A nanobody against ClpS, substitution by substitution

A leucine on a helix of ClpS, the adapter protein of the ATP-dependent Clp protease, lies at the heart of this binding site. Around it are a methionine, a histidine and another leucine, with aspartates toward the edges.

The target sequence is: MVRMATKPPSMTPTPPTGAPPRDDGGSVVLERRTQRTQPPQMYQVVMLNDDYTPMEFVIVVLQEFFGKDREAATQIMLKIHLDGKGVCGVYSRDVAATKVEQVREAAHKAGHPLQCLSEPVE

The starting nanobody is: EVQLVESGGGLVQPGGSLTLSCAASGFGFGYTGSAWYRQAPGKKRELVAFINKRPHTDYMDSVKGRFTISRDNAKNSVYLQMNSLRAEDTAVYYCAAQDQEDRGFSWGQGTLVTVSS

Here is the predicted structure of the unmutated complex.
């Protein structure tokens, strides 16, 4: 799926602009650069059920790293446990990767086998 | 539609026991997850325990070792055995079962548990 980037719009007559000319003195030639209009690829962070990690730990991680209130975190925790996985949030690639590492580190320090990964959103 | 009816609530002394029951009509519990929630006066509803279809159970920390959730698929019922009750366990207890259409939980009307001297 492609979303065209912000443009000062192609309502233009409308071919995109070529290389910028240069000015000296009283004339300025502006290059109008059409930004790419496709949205960045977004990633969802998911947690997987393992039947060993305590529910309270999962709730705390969702609150701490994903900004969920307790009610929302509990609903996500139940979806993980009942359906095998649950979506914790949707982020850009680098933010999603950071969230995954935060969860993995917290789980490791607490001695839990909680699995967390990111995957592209279609 | 799944309908859930809780029973077994009442007044009990600290240290006492109660068994809550949740009977389902409609779809059976064998294909869904089930949970008990509670709501104390002035507090938000909170999850107490759950059981999934594998089965696996877990509990909030304050009730571990005192409460046991179980399921009887032949009776379409889920139970919460509550032992060593404390004043802070006073709440309305709600049964919840996962909707087959993945729309979240269906809820019962609740049963009041009062733990008081």
């Amino acid at each position: 799926m492609v979303r065209m980037a912000t443009k000062p719009p192609s309502m233009t007559p409308t071919p995109p602009t070529g290389a910028p000319p240069r000015d000296d003195g009283g004339s300025v030639v502006l290059e109008r650069r059409t930004q790419r209009t496709q949205p960045p690829q977004m990633y969802q962070v998911v947690m997987l059920n393992d039947d060993y990690t305590p529910m309270e730990f999962v709730i705390v991680v969702l609150q701490e790293f994903f900004g969920k209130d307790r009610e929302a975190a509990t609903q996500i925790m139940l979806k993980i446990h009942l359906d095998g996985k649950g979506v914790c949030g949707v982020y850009s690639r680098d933010v999603a990767a950071t969230k995954v590492e935060q969860v993995r580190e917290a789980a490791h320090k607490a001695g839990h086998p909680l699995q967390c990964l990111s995957e592209p959103v279609e | 539609e799944v309908q859930l009816v809780e029973s077994g609530g009442g007044l009990v002394q600290p240290g006492g026991s109660l068994t809550l029951s949740c009977a389902a009509s409609g779809f059976g519990f064998g294909y869904t997850g089930s949970a008990w929630y509670r709501q104390a006066p002035g507090k938000k509803r909170e999850l107490v325990a759950f059981i999934n279809k594998r089965p696996h159970t877990d509990y909030m920390d304050s009730v571990k070792g005192r409460f046991t959730i179980s399921r009887d698929n032949a009776k379409n019922s889920v139970y919460l055995q509550m032992n060593s009750l404390r004043a802070e366990d006073t709440a309305v207890y709600y049964c919840a079962a996962q909707d087959q259409e993945d729309r979240g939980f269906s809820w019962g009307q609740g049963t009041l548990v009062t733990v008081s001297s």

Residues are numbered sequentially along each chain, not by an antibody scheme. The structures and effects on binding are all predictions, plausible perhaps, but never measured.

That central leucine, target L78, is initially covered by the nanobody's Y37 and L47 in the framework, F50 in CDR2 and F105 in CDR3. CDR2 also reaches target D51, M55 and H81, while CDR3 meets target L82 and D83. Each variant is made from and compared with the template, meaning the best design so far.

The first variant combines H56K and D58F in CDR2, and is computed to be strongly unfavorable. In the template, H56 rests against target D51, while D58 lies against target M55 and hydrogen bonds to its backbone. A phenylalanine side chain cannot make that bond, which may be part of the cost. The variant cannot be placed reliably on the target, so its own contacts are unknown.

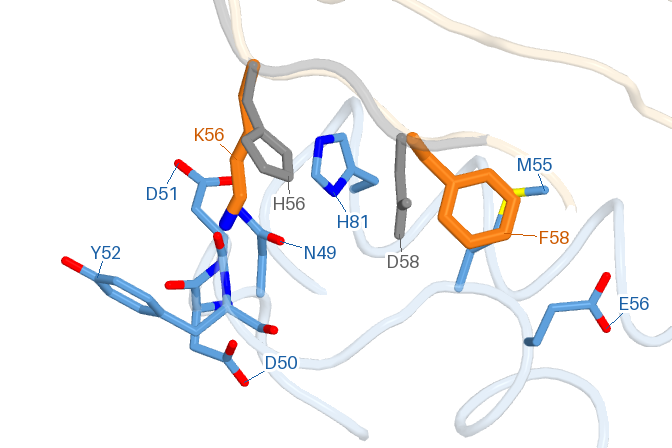
H56K and D58F on the template's pose near target D51, M55 and E56, with old side chains gray, new ones orange and target residues blue. Here and below, any dashes link polar atoms that lie close in one sampled model; a bond that most other predictions lack is treated as absent in the text.

Pairing F50L with H56K gives a large predicted loss. The ring of binder F50 spans target M55, L78 and H81, and a smaller leucine may leave that surface poorly covered. No dependable pose emerges, however, and the lysine replacing the histidine beside target D51 could also be responsible.

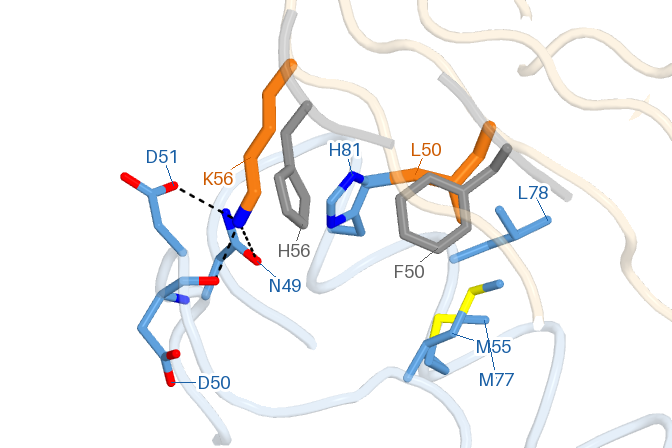
F50L and H56K with target D51, M55, L78 and H81.

F50W with R54K, again in CDR2, is computed to be very unfavorable. Both substitutions look conservative, yet the binding mode becomes uncertain. Tryptophan may be too bulky for the phenylalanine's place, and lysine, despite its charge, may not reproduce the salt bridge from R54 to target D51.

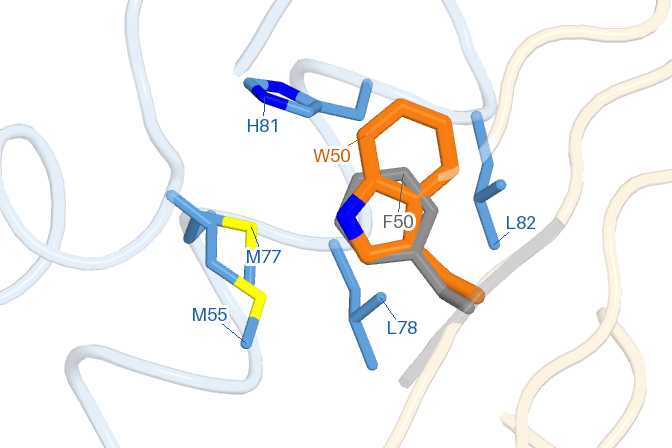
F50W among target M55, M77, L78, H81 and L82.

F29V in CDR1 and D102S in CDR3 bring a predicted gain, and both enter the template. Neither position touches the target consistently, before or after, so the contacts do not explain the result.

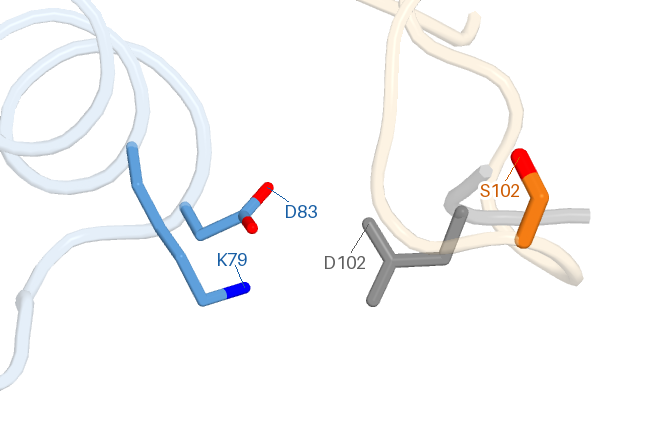
D102S with target K79 and D83.

G33L in CDR1 with F105L in CDR3 is computed to be strongly favorable. Glycine only grazes target L82, whereas the new L33 settles against target L78 and H81. Meanwhile, position 105 gives up its packing on target L78 and L82 and just brushes Q75. Binder Y37 also leaves target L78, and binder Q98 loses its hydrogen bond to target D83. The new hydrophobic cover from L33 plausibly outweighs all this, although the two substitutions are not tested separately. Both are carried forward.

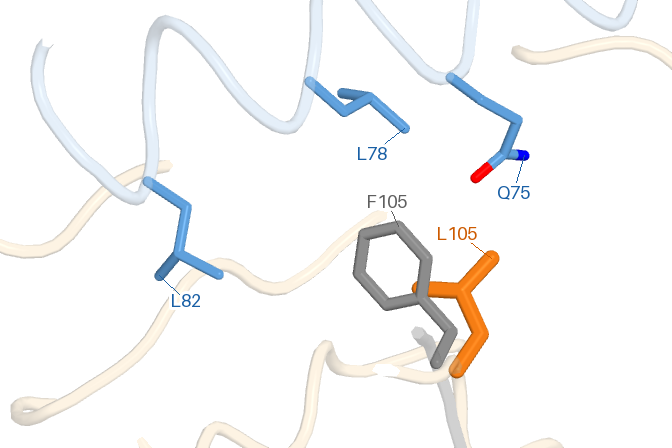
F105L beside target Q75, L78 and L82.

Combining L33F with the CDR2 substitution K53M produces a large predicted loss. K53 has no lasting partner on the target, while L33 sits against target L78 and H81, where a rigid aromatic ring might not fit. With no trustworthy pose for the variant, that crowding is only an inference.

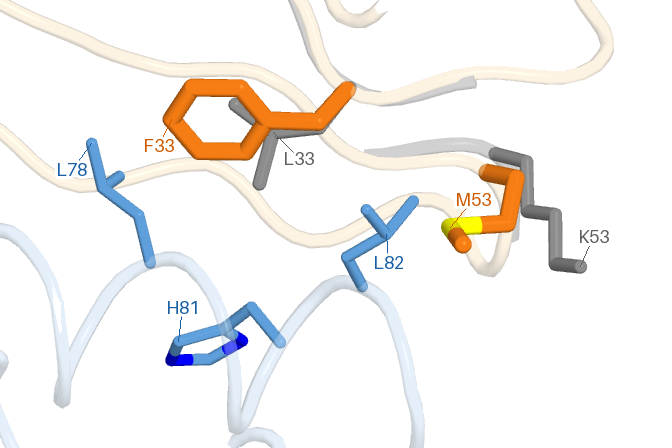
L33F and K53M on the template's pose, with target L78, H81 and L82.

R54T in CDR2 and Q98Y in CDR3 are together computed to be highly unfavorable. The salt bridge to target D51 disappears, and threonine finds nothing stable in its place. The nanobody shifts, with Y98 lying against target R70, E71 and T74 instead of L82, the glutamine's partner. These new contacts apparently do not make up for disturbing the original arrangement.

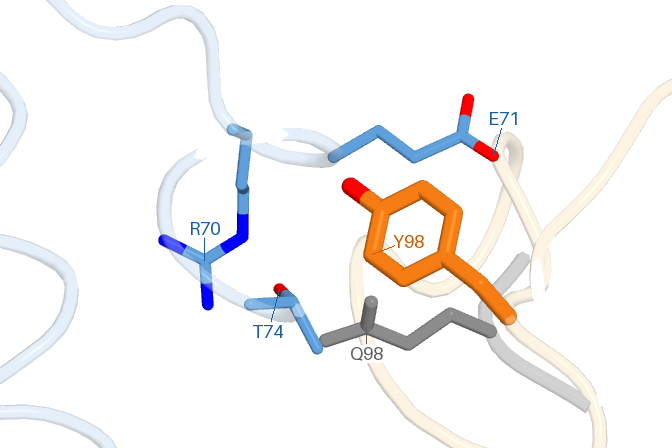
Q98Y near target R70, E71 and T74, with the template superposed on the variant's pose.

For N52T with R54K, the predicted loss is large. In the template, these CDR2 residues supply a hydrogen bond to target H81 and the salt bridge to target D51. The variant docks differently and has neither: T52 skims target E71 and Q75, and K54 has no regular partner. Keeping a polar group and a positive charge is not enough here, perhaps because reach and geometry also matter.

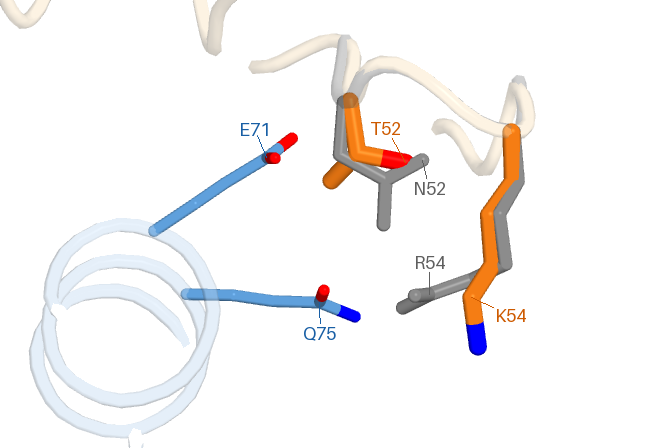
N52T and R54K with target E71 and Q75, the template superposed on the variant's pose.

T32W in CDR1 with N52H in CDR2 is computed to be markedly unfavorable. T32 makes only glancing contact with target L82, and there may be no room for tryptophan. Histidine, for its part, may not match the asparagine's hydrogen bond to target H81. The variant's placement is too uncertain to check either idea.

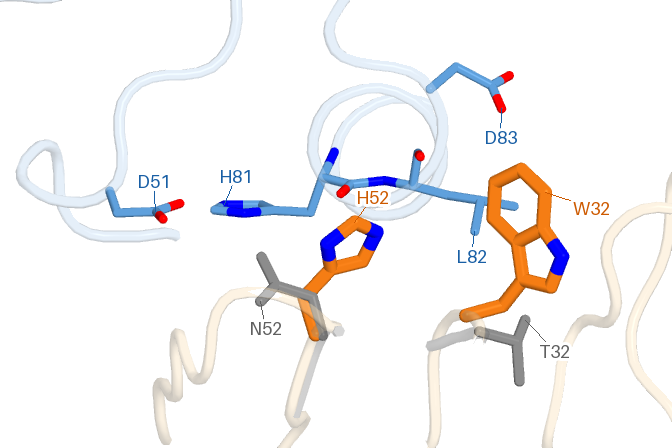
T32W and N52H on the template's pose, with target D51, H81, L82 and D83.

T32G together with Y59I in CDR2 leads to a large predicted loss. The contacts say little about why, since T32 only brushes target L82, Y59 only brushes target M55 and E56, and the variant has no well-defined pose. The original side chains might help hold the nanobody's own loops in shape.

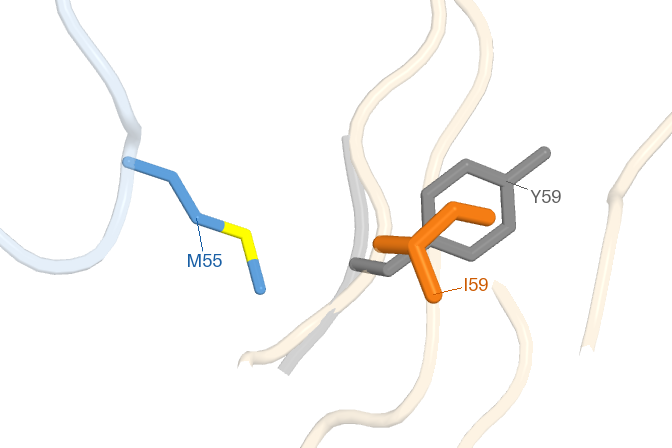
Y59I on the template's pose beside target M55.

H56K with D58Y is computed to be strongly unfavorable. In this template, H56 hydrogen bonds to the backbone of target D51, and D58 to that of target M55. Backbone partners offer little freedom to adjust, so longer side chains may be hard to accommodate, and no reliable pose is found. The result echoes H56K with D58F, but the shared lysine prevents assigning it to the aromatic ring.

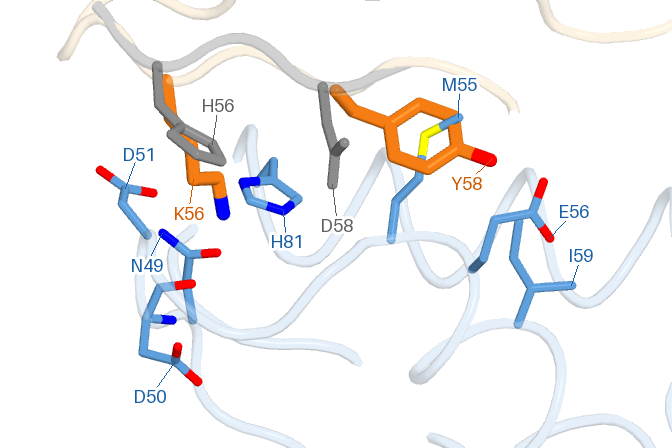
H56K and D58Y on the template's pose, with target D51, M55, E56 and H81.

K53F in CDR2 plus Q98Y in CDR3 carries a heavy predicted loss. Of the original residues, only Q98 is in steady contact, against target L82, and the new side chains cannot be located with confidence. Both variants containing Y98 fare badly, which suggests that tyrosine suits this spot poorly, though each has another substitution.

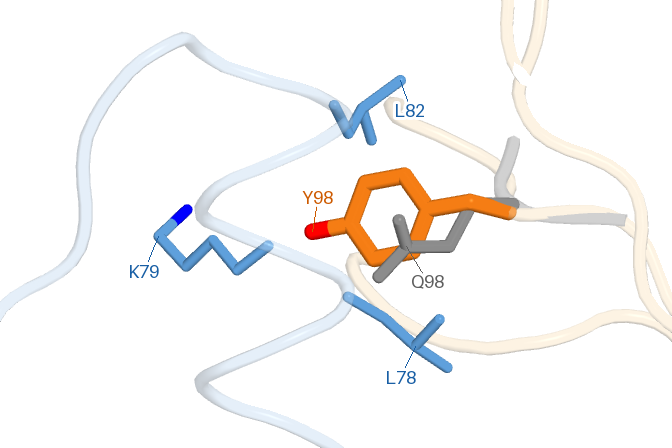
Q98Y on the template's pose near target L78, K79 and L82.

Q98L and Q100R, both in CDR3, are computed to be favorable. L98 lies against target L78 as well as L82. Where Q100 has no consistent contact, R100 runs along target L82 and forms a salt bridge with D83, a natural fit for a side chain with an aliphatic stem and a charged tip. Elsewhere, binder L33 picks up target L82, and binder Y37 and L105 close onto target L78. Binder D61 also loses contact with target E56, separating two negative charges. Better packing and better charge pairing probably both contribute, and the two substitutions join the template.

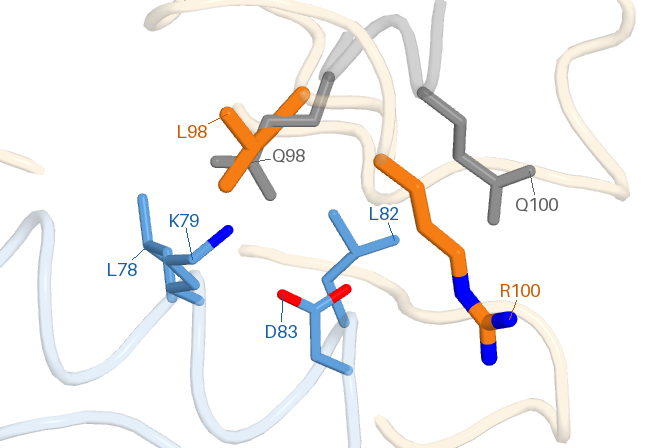
Q98L and Q100R with target L78, K79, L82 and D83.

With H56N in CDR2 and D99W in CDR3, the prediction is essentially unchanged. N56 stays against target D51 and hydrogen bonds to its backbone, while W99, like the aspartate, hardly reaches target L82. Binder N52 gains a hydrogen bond to target D51, but binder Y37 and R100 lose their packing on target L78 and L82, respectively. These changes seem to cancel, and the template stays as it is.

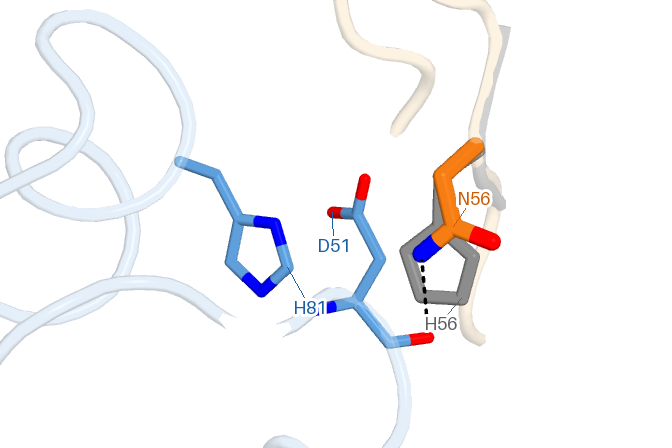
H56N beside target D51 and H81.

R54Y with H56S amounts to a large predicted loss. Both template residues lean on target D51. Tyrosine cannot replace the arginine's salt bridge, and serine may be too short to cover the aspartate, so the hold on this target loop is probably weakened. The variant's position remains unresolved.

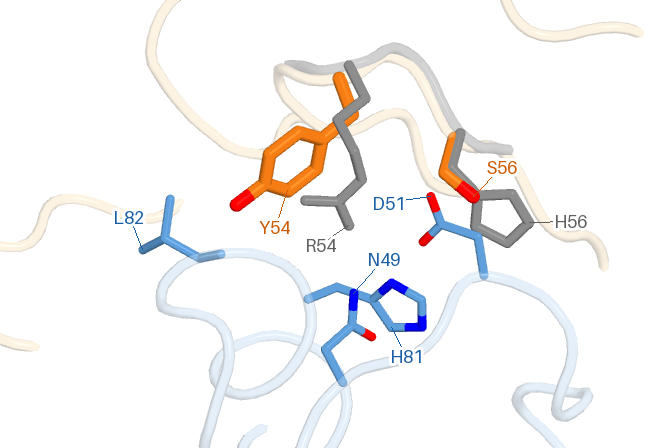
R54Y and H56S on the template's pose, with target N49, D51, H81 and L82.

F50H with D58E is computed to be very unfavorable. In the template, F50 nestles among target M55, M77, L78 and H81, a largely nonpolar setting that should suit histidine less well. Glutamate keeps the charge of D58, but its extra methylene could misplace the hydrogen bond to the backbone of target M55. There is no credible pose to distinguish these explanations.

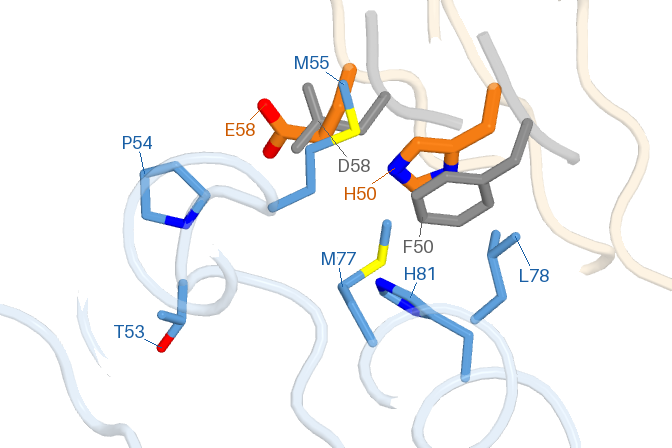
F50H and D58E with target P54, M55, M77, L78 and H81.

A large predicted loss follows from F50L with R54Y. This pair shrinks the side chain facing target M55, M77, L78 and H81 and removes the charge facing target D51. Either could account for the failure to settle into a definite pose.

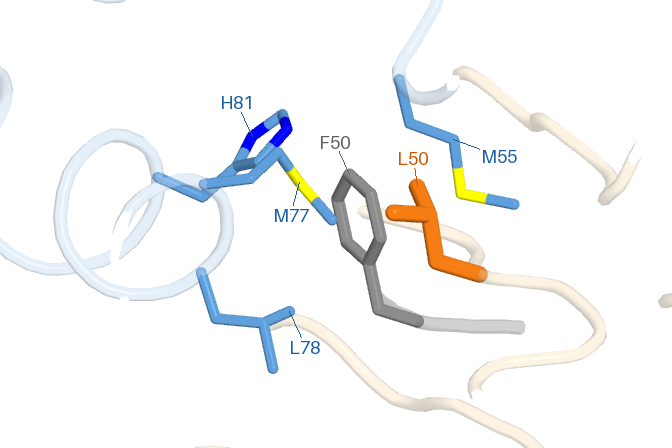
F50L among target M55, M77, L78 and H81.

The best design overall carries F29V, G33L, Q98L, Q100R, D102S and F105L. It represents a large predicted gain over the start, and its interface is modelled with confidence.

Its sequence is: EVQLVESGGGLVQPGGSLTLSCAASGFGVGYTLSAWYRQAPGKKRELVAFINKRPHTDYMDSVKGRFTISRDNAKNSVYLQMNSLRAEDTAVYYCAALDRESRGLSWGQGTLVTVSS

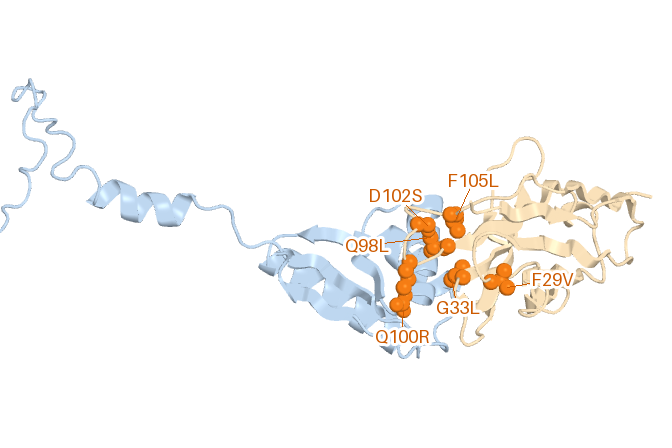
The whole final complex, with ClpS pale blue, the nanobody pale orange and side chains that differ from the start as orange spheres.

Against this face of ClpS, the predictions favor a hydrophobic center with matched charges at its edges. Leucines at binder positions 33, 98 and 105 together cover the target helix bearing Q75, L78, H81 and L82. The phenylalanine at binder position 50 sits among target M55, M77, L78 and H81, with framework Y37 and L47 completing the nonpolar surface. At the edges, arginines at binder positions 54 and 100 pair with target D51 and D83. Short polar side chains supply the hydrogen bonds, from binder N52 to target H81 and from binder D58 to the backbone of target M55. Binder position 56 appears to accept either histidine or asparagine against target D51.

The predictions disfavor every variant that replaces binder F50, N52, R54 or D58, even conservatively, along with those that put phenylalanine at 33, lysine at 56 or tyrosine at 98. Variants altering binder T32, K53 or Y59 also fare poorly, so sparse contact does not guarantee that a position is free to change. Because the substitutions come in pairs, these are cautions and not verdicts on single residues. On balance, the predictions favor preserving CDR2 while adding moderately sized aliphatic side chains from CDR1 and CDR3, with a positive charge within reach of target D83.